# A nanobody against a Uma2 family endonuclease

Target, a Uma2 family endonuclease from Eubacteriales: MDKNNLGELLYAPTDVLLTEKDKPQPDIMFISKERLDIITDNYIKGAPDLVIEILSPSTGKWDRVKKSRLYYKHGVKEYWIVDPDYKVIEVFTPGEKNWNLFQSYDAEVILVSPLLSGLEIQLKDIFK

Starting nanobody (VHH): QVQLVESGGGLVQAGGSLRLSCTASGRTFSNLLMAWFRQAPGKERDRVSAINSAGNPIWYHDSVKGRFTISRDNAKNTVYLQMNSLKPEDTAVYYCAARAVDYGSGIGLKYYWGQGTQVTVSS

Predicted complex (target, then binder):
């Protein structure tokens, strides 16, 4: 995923400290090399540049809505929702007031990231 | 809210064909991802096929590839599953499902299910 050493890839469980009360744990996150100082031994101090959330049957819809709202509010630059049941990945970028859908990826297409130039992922390699 | 109603199930002999239909009402059908799932007796619900809002199939379960075809008619708010070369192991309750995304600063995901239609394939 980090083909050009653009930063660091981290995965759960790792707390992201957005406020004293809001400490979500993204499934996967990316932090650019210019912002690696936000990585501490025990948590991430501030918003990652990319957050990836993988849907599971145990995750409630309210928790998902709350997390996505927090990521937008605190300046996450790119947000992915991975749906294993429908085998779809939705890529969002921040708009003026809301998340904007950048693109929905399904079937055997190649995913590209607006944030991570040069990243190409075959969806069949993700969903088997 | 979305309501899904399946039809077209029944009893068929092995090698035969059935066409399932699922009609959606409520929110705009053309924005929904649609899927078919099935549940055989004593087993967990399993994925069959999914189709995106543009009408392109997303995937088929390996056990049905080449035999089943998913399609949709957005003018009729209907998704179809054409089932050919049916086998006894295709016997199950078939469920229509839909996925909607509500966009905003908090992304909302909604999943809808029909009541199911029985398909029985006799050997």
């Amino acid at each position: 995923m980090d083909k050009n050493n653009l930063g660091e890839l981290l995965y759960a469980p790792t707390d992201v400290l957005l406020t004293e009360k809001d400490k979500p744990q993204p499934d996967i996150m990316f932090i650019s090399k210019e912002r690696l100082d936000i990585i501490t031994d025990n948590y991430i101090k501030g918003a990652p540049d990319l957050v990836i959330e993988i849907l599971s049957p145990s995750t409630g819809k309210w928790d998902r809505v709350k997390k996505s709202r927090l990521y937008y509010k605190h300046g996450v630059k790119e947000y992915w929702i991975v749906d294993p049941d429908y085998k779809v990945i939705e890529v969002f970028t921040p708009g003026e007031k809301n998340w904007n859908l950048f693109q929905s990826y399904d079937a055997e297409v190649i995913l590209v990231s607006p944030l991570l130039s040069g990243l190409e992922i075959q969806l069949k390699d993700i969903f088997k | 809210q979305v309501q899904l109603v399946e039809s077209g199930g029944g009893l068929v002999q092995a090698g035969g064909s059935l066409r399932l239909s699922c009609t959606a009402s409520g929110r705009t059908f053309s924005n929904l991802l649609m899927a078919w799932f099935r549940q055989a007796p004593g087993k967990e619900r399993d994925r069959v096929s999914a189709i995106n809002s543009a009408g392109n199939p997303i995937w088929y379960h390996d056990s049905v590839k080449g035999r089943f075809t998913i399609s949709r008619d957005n003018a009729k708010n209907t998704v179809y599953l054409q089932m050919n070369s049916l086998k006894p192991e295709d016997t199950a309750v078939y469920y229509c499902a839909a996925r909607a995304v509500d966009y905003g600063s908090g992304i909302g995901l909604k999943y809808y299910w029909g009541q199911g239609t029985q398909v029985t394939v006799s050997s």

The target site spans a helix (K61 to R69), strands carrying D83, E90, F92, W99 and Q103 to D106, and loops bearing L55, Y86 and N98. Numbering is sequential along each chain, with no antibody scheme. All structures and outcomes here are computed predictions, untested by experiment.

## CDR3 and the target helix

Here's my read on S105->Y: probably a large loss in predicted affinity. Binder S105, in CDR3, only grazes target R69 and N98. With tyrosine there, the nanobody cannot be placed reliably, so no contacts explain the loss.

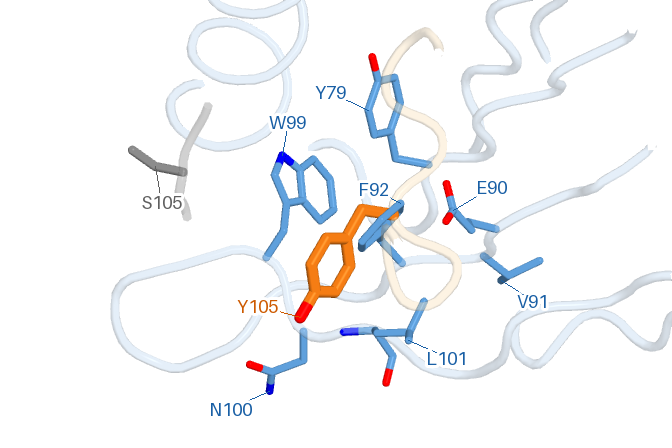
S105->Y overlaid on the parent pose near target F92 and W99, with the old side chain gray, the new one orange and target residues blue. The close-ups each come from a single predicted structure, whose polar contacts are dashed; the discussion ignores those that don't recur across predictions.

Due to S105->Y/G108->E/Y111->D, the modelled interaction is reinforced. Binder Y105 now lies against target W62, V65 and R69, and E108 rests on target V65, which glycine hardly reaches. Binder D111 still touches target Y86 but trades a hydrogen bond to target D83 for a nearby like charge. Better coverage of the helix may outweigh that cost, though the tyrosine evidently needs one or both companions. This becomes the parent sequence.

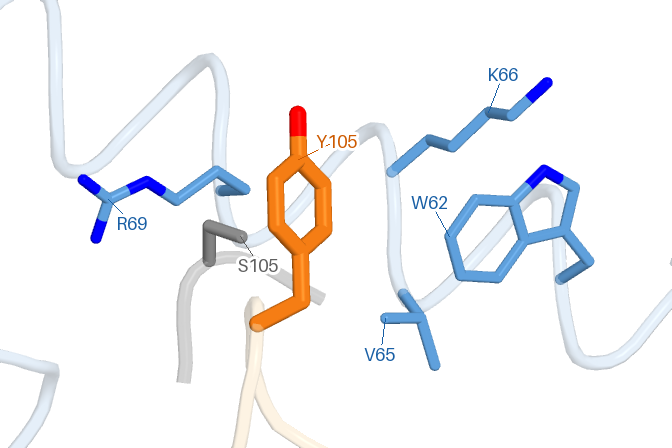
S105->Y with target W62, V65, K66 and R69.

For the Y105->S/E108->V/D111->Y variant, the predicted strength of binding shrinks sharply. Binder Y111 regains its hydrogen bond to target D83 and V108 still meets target V65, but S105 only skims the helix. The restored bond apparently cannot make up for losing the ring at 105 and the acid at 108.

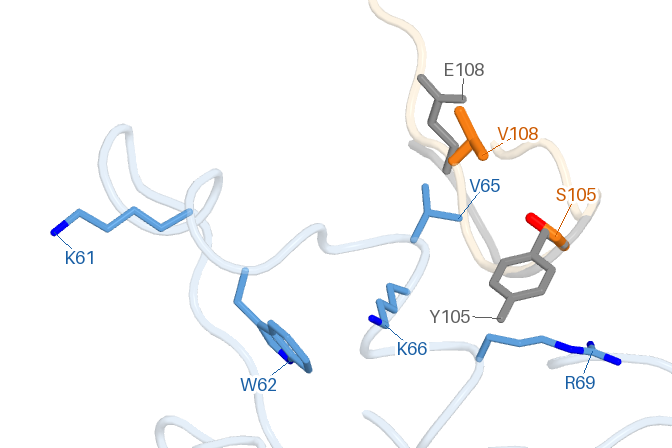
Y105->S/E108->V with target W62, V65 and R69.

## CDR2 and CDR3 across the strands and loops

Here's my read on W59->N/R99->Y/G104->H: probably a steep drop in computed affinity. In the parent sequence, W59 and G104 hydrogen-bond to target K87 and N98 respectively, and R99 forms salt bridges with target D83 and E90. The variant has no dependable pose. Losing the positive charge is a plausible cause, but is not isolated.

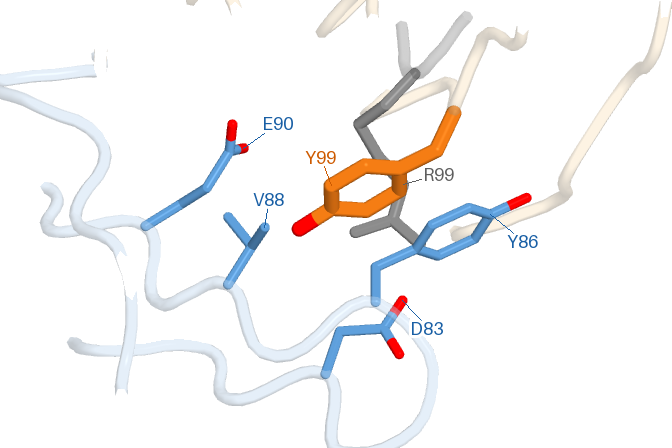
R99->Y with target D83, Y86 and E90.

Due to L109->W, the predicted interaction is badly undermined. This CDR3 leucine sits against target I81, whereas tryptophan reaches target L55, S56, P57 and R64. The pose shifts, and binder N52 loses its hydrogen bond to target Q103. The ring seems too bulky to fit without displacing the nanobody.

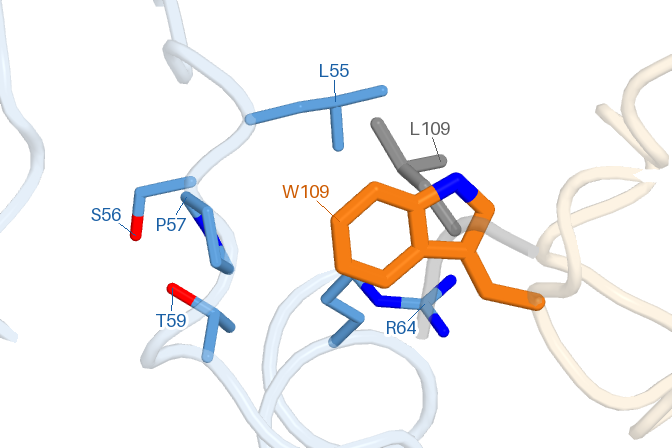
L109->W with target L55, S56, P57 and R64.

For the N52->L variant, the expected strength of binding shrinks. The CDR2 asparagine hydrogen-bonds to target Q103, while leucine merely brushes target V88 and S104. This polar edge probably favors a side chain that can hydrogen-bond.

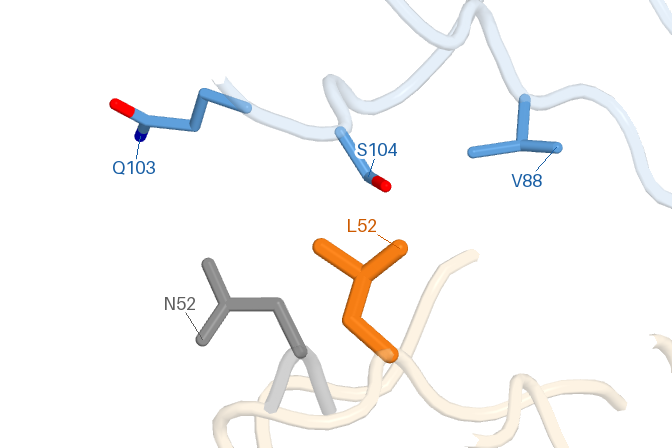
N52->L with target V88, Q103 and S104.

My read on A54->L/Y105->R/I107->V is a probable loss in predicted affinity. Binder L54 gains contact with target L101, but R105 scarcely meets target R69, a like charge. Binder I107 nestles among target S68, Y79, I81, F92 and W99; in the shifted pose, valine has only a backbone hydrogen bond to target R64. The lost CDR3 packing likely outweighs the new contact.

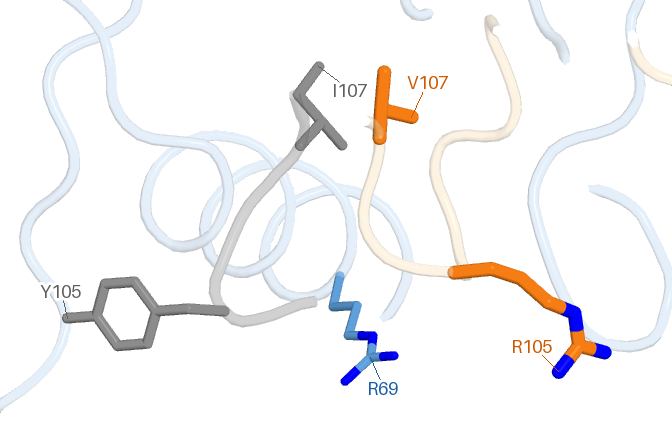
Y105->R/I107->V with target R69.

## Target Y86 and the neighboring strands

Due to A35->L, the modelled interaction is strongly reinforced. The CDR1 alanine hardly reaches target Y86, while leucine packs against the ring, plausibly filling a hydrophobic gap. Elsewhere, binder R47 gains hydrogen bonds to the backbone of target P84 and D85, and binder D111 no longer crowds target D83. Contacts from binder L33 to target Y86 and from binder N52 to target Q103 change too, the first losing its packing and the second its hydrogen bond. The mutation joins the parent sequence.

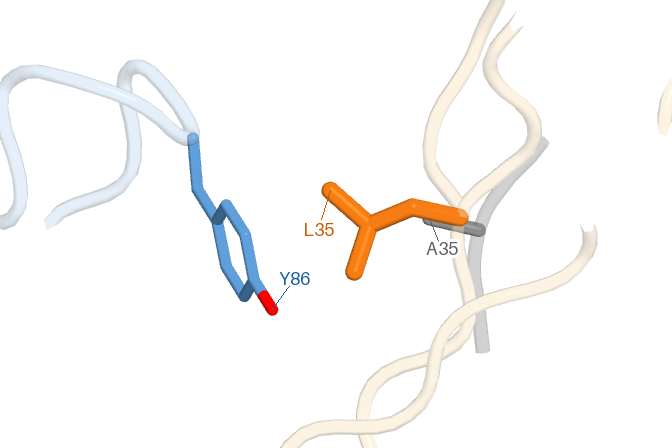
A35->L with target Y86.

For the S53->P/I58->L/G106->S variant, computed binding weakens greatly. Proline forfeits binder S53's hydrogen bond to target Q103, and L58 touches only target Y105, where isoleucine spans target S104 to D106. Binder S106 adds contacts with target V65 and R69, but binder N52 loses its hold on target Q103 and S104. A disrupted CDR2 is the likely cause.

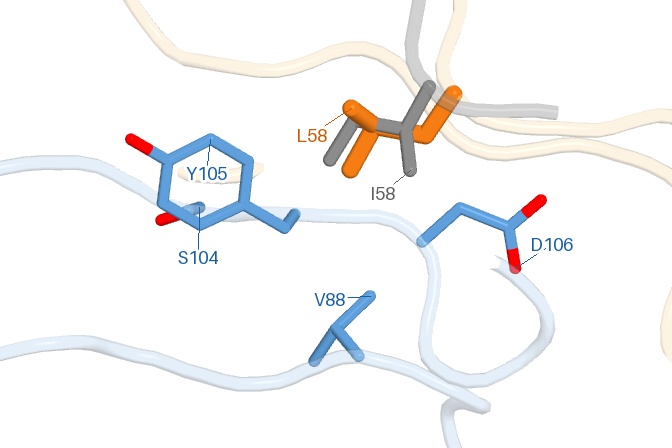
I58->L with target S104, Y105 and D106.

Here's my read on L35->D: probably a large loss in modelled affinity. Leucine lies against target Y86, and with aspartate no trustworthy pose emerges. Burying a charge against that ring is presumably costly.

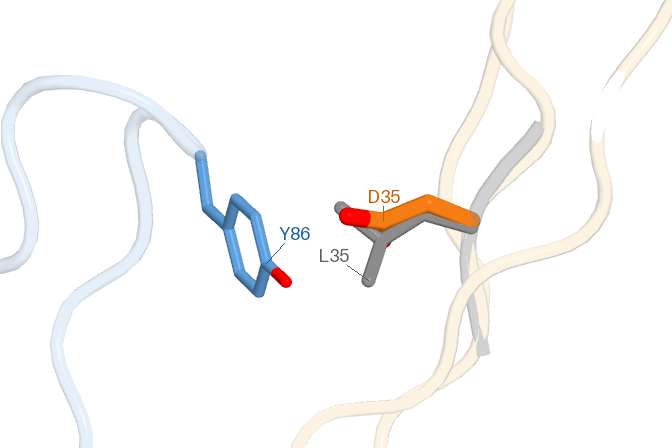
L35->D overlaid on the parent pose beside target Y86.

## From target V65 to the N98–D106 stretch

Due to R99->F/Y103->R/E108->V, the predicted interaction is severely undermined. The mutations remove the arginine that pairs with target D83 and E90, the ring on target N98 and W99, and the acid beside target V65. Without a reliable pose, their effects cannot be separated.

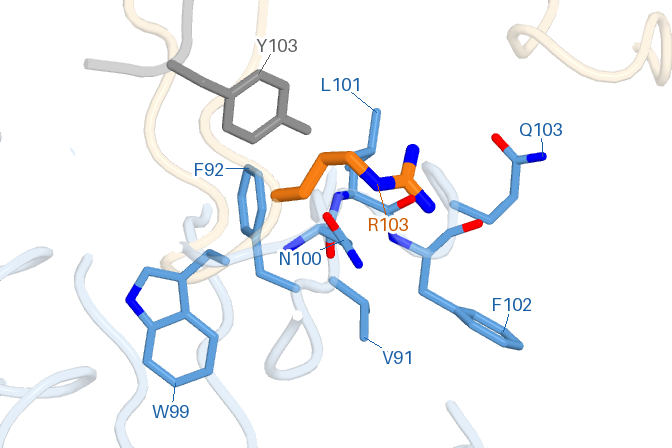
Y103->R overlaid on the parent pose near target F92, W99 and L101.

For E108->V alone, the predicted strength of binding shrinks markedly. Both side chains touch target V65, and binder Y103 even gains contact with target F92, so the contacts do not explain the result. Glutamate may suit the positive charge of the target helix, which carries K61, K66 and R69.

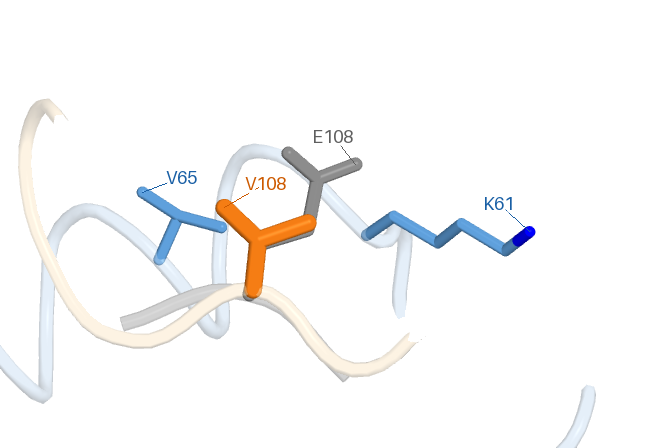
E108->V with target K61 and V65.

Here's my read on Y103->L: probably no real difference in predicted affinity. Tyrosine rests on target N98 and W99 and hydrogen-bonds to the backbone of target L101; leucine instead bonds to target N98 through its own backbone. Binder Y105 also loses its packing on target W62 and V65. The ring at 103 appears dispensable, but the parent sequence keeps it.

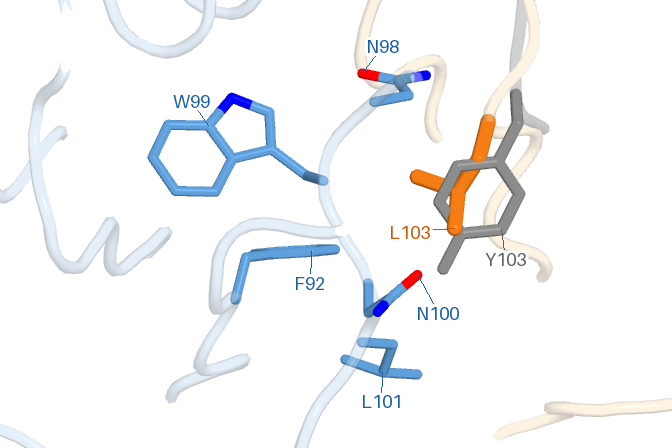
Y103->L with target N98, W99 and L101.

Due to A54->N, the computed interaction is undermined. Either residue at this CDR2 position only grazes target Q103. The cost may be indirect, since binder N52 loses its hydrogen bond to the backbone of target S104 and binder W113 leaves target Y86.

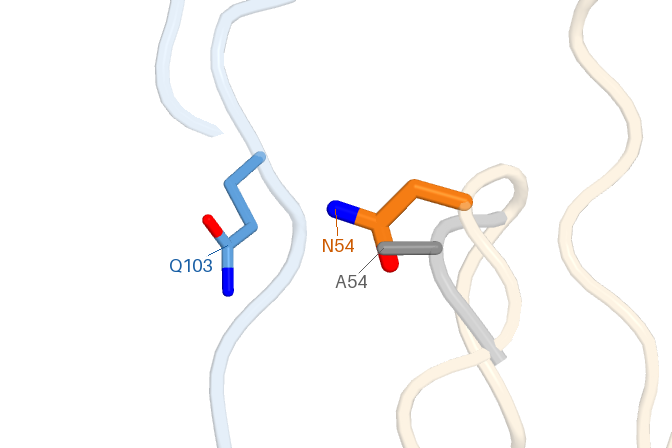
A54->N with target Q103.

For the Y103->H/G104->N/Y105->F variant, the expected strength of binding falls steeply. In the parent sequence, Y103 and G104 engage target N98, while Y105 covers target W62, V65, K66 and R69. The variant finds no convincing pose. Since position 103 tolerates leucine, I suspect the lost glycine flexibility or the hydroxyl at 105, though histidine is not ruled out.

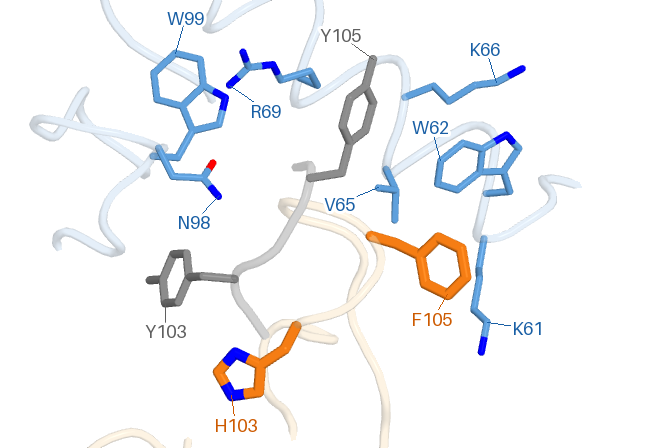
Y103->H/Y105->F overlaid on the parent pose near target W62, R69, N98 and W99.

My read on N52->H/G104->A/E108->D is a probable large loss in modelled affinity. The original residues contact target Q103 and S104, N98, and V65 respectively, and the variant cannot be placed with confidence. Each design replacing binder G104 ends this way, suggesting that the loop needs glycine, although that mutation never comes alone.

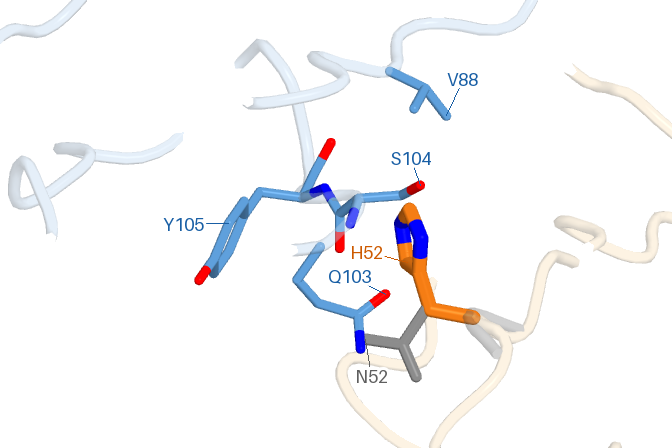
N52->H overlaid on the parent pose near target Q103 and S104.

Due to R99->L/Y103->R/D111->Y, the predicted interaction is heavily undermined. Leucine cannot replace binder R99's salt bridges, and the other mutations alter residues that hydrogen-bond to target L101 and Y86. No settled pose results, as with every replacement of binder R99. Leaving target D83 and E90 unpaired is a likely, though unisolated, cause.

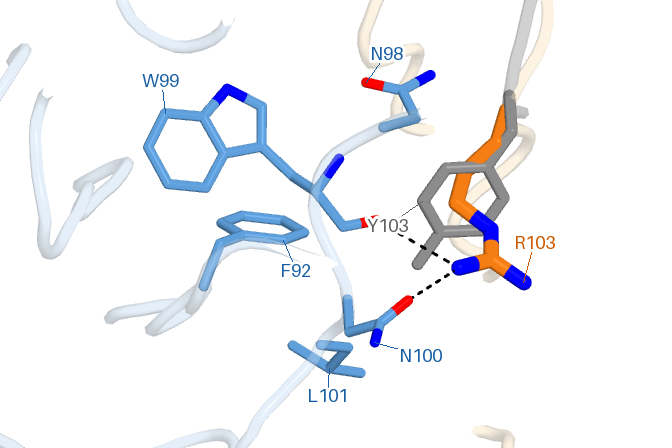
Y103->R with target F92, N98, W99 and L101.

For the N52->L/I58->M/E108->S variant, the computed strength of binding shrinks. Binder L52 touches target Q103 and S104 without the hydrogen bond, M58 makes no lasting contact, and S108 only brushes target K61 and V65. Framework D46 and R47 gain salt bridges to target K87 and D106 respectively, but R47 gives up its bonds to target P84 and D85. The new pairs apparently fall short of covering the losses.

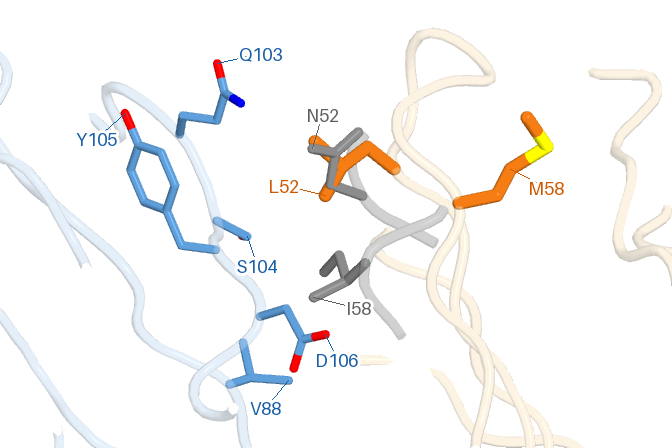
N52->L/I58->M with target Q103, S104, Y105 and D106.

## The whole interface

The best design carries A35->L/S105->Y/G108->E/Y111->D. Its interface is modelled with confidence, and it is predicted to bind far better than the starting nanobody.

Its sequence: QVQLVESGGGLVQAGGSLRLSCTASGRTFSNLLMLWFRQAPGKERDRVSAINSAGNPIWYHDSVKGRFTISRDNAKNTVYLQMNSLKPEDTAVYYCAARAVDYGYGIELKDYWGQGTQVTVSS

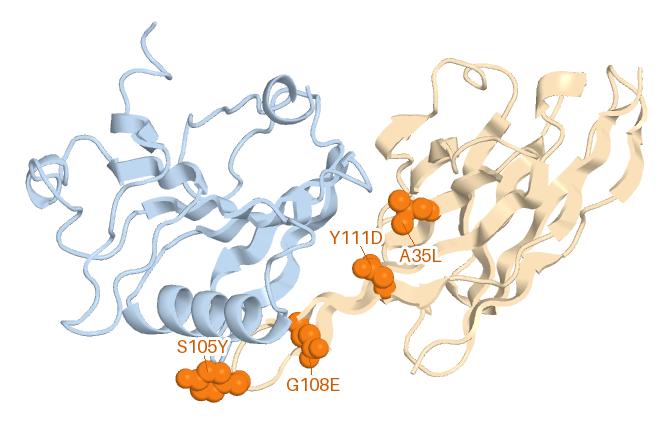
The final complex, with the target pale blue, the binder pale orange and side chains that differ from the start as orange spheres.

The predictions favor a hydrophobic side chain at binder position 35, where leucine on target Y86 gives the clearest single gain. Along the target helix they favor binder Y105 and E108, introduced together with D111; the tyrosine alone is harmful. In CDR2 they prefer a hydrogen-bonding N52 beside target Q103 and S104, and a small residue at binder position 54.

Combined mutations suggest, less firmly, keeping the binder's positive R99 for target D83 and E90, its flexible G104, its polar S53, and its isoleucines at 58 and 107 for packing. Binder position 103 accepts tyrosine or leucine. In the binder, the predictions argue against aspartate at 35, leucine at 52, asparagine at 54, valine at 108 and tryptophan at 109.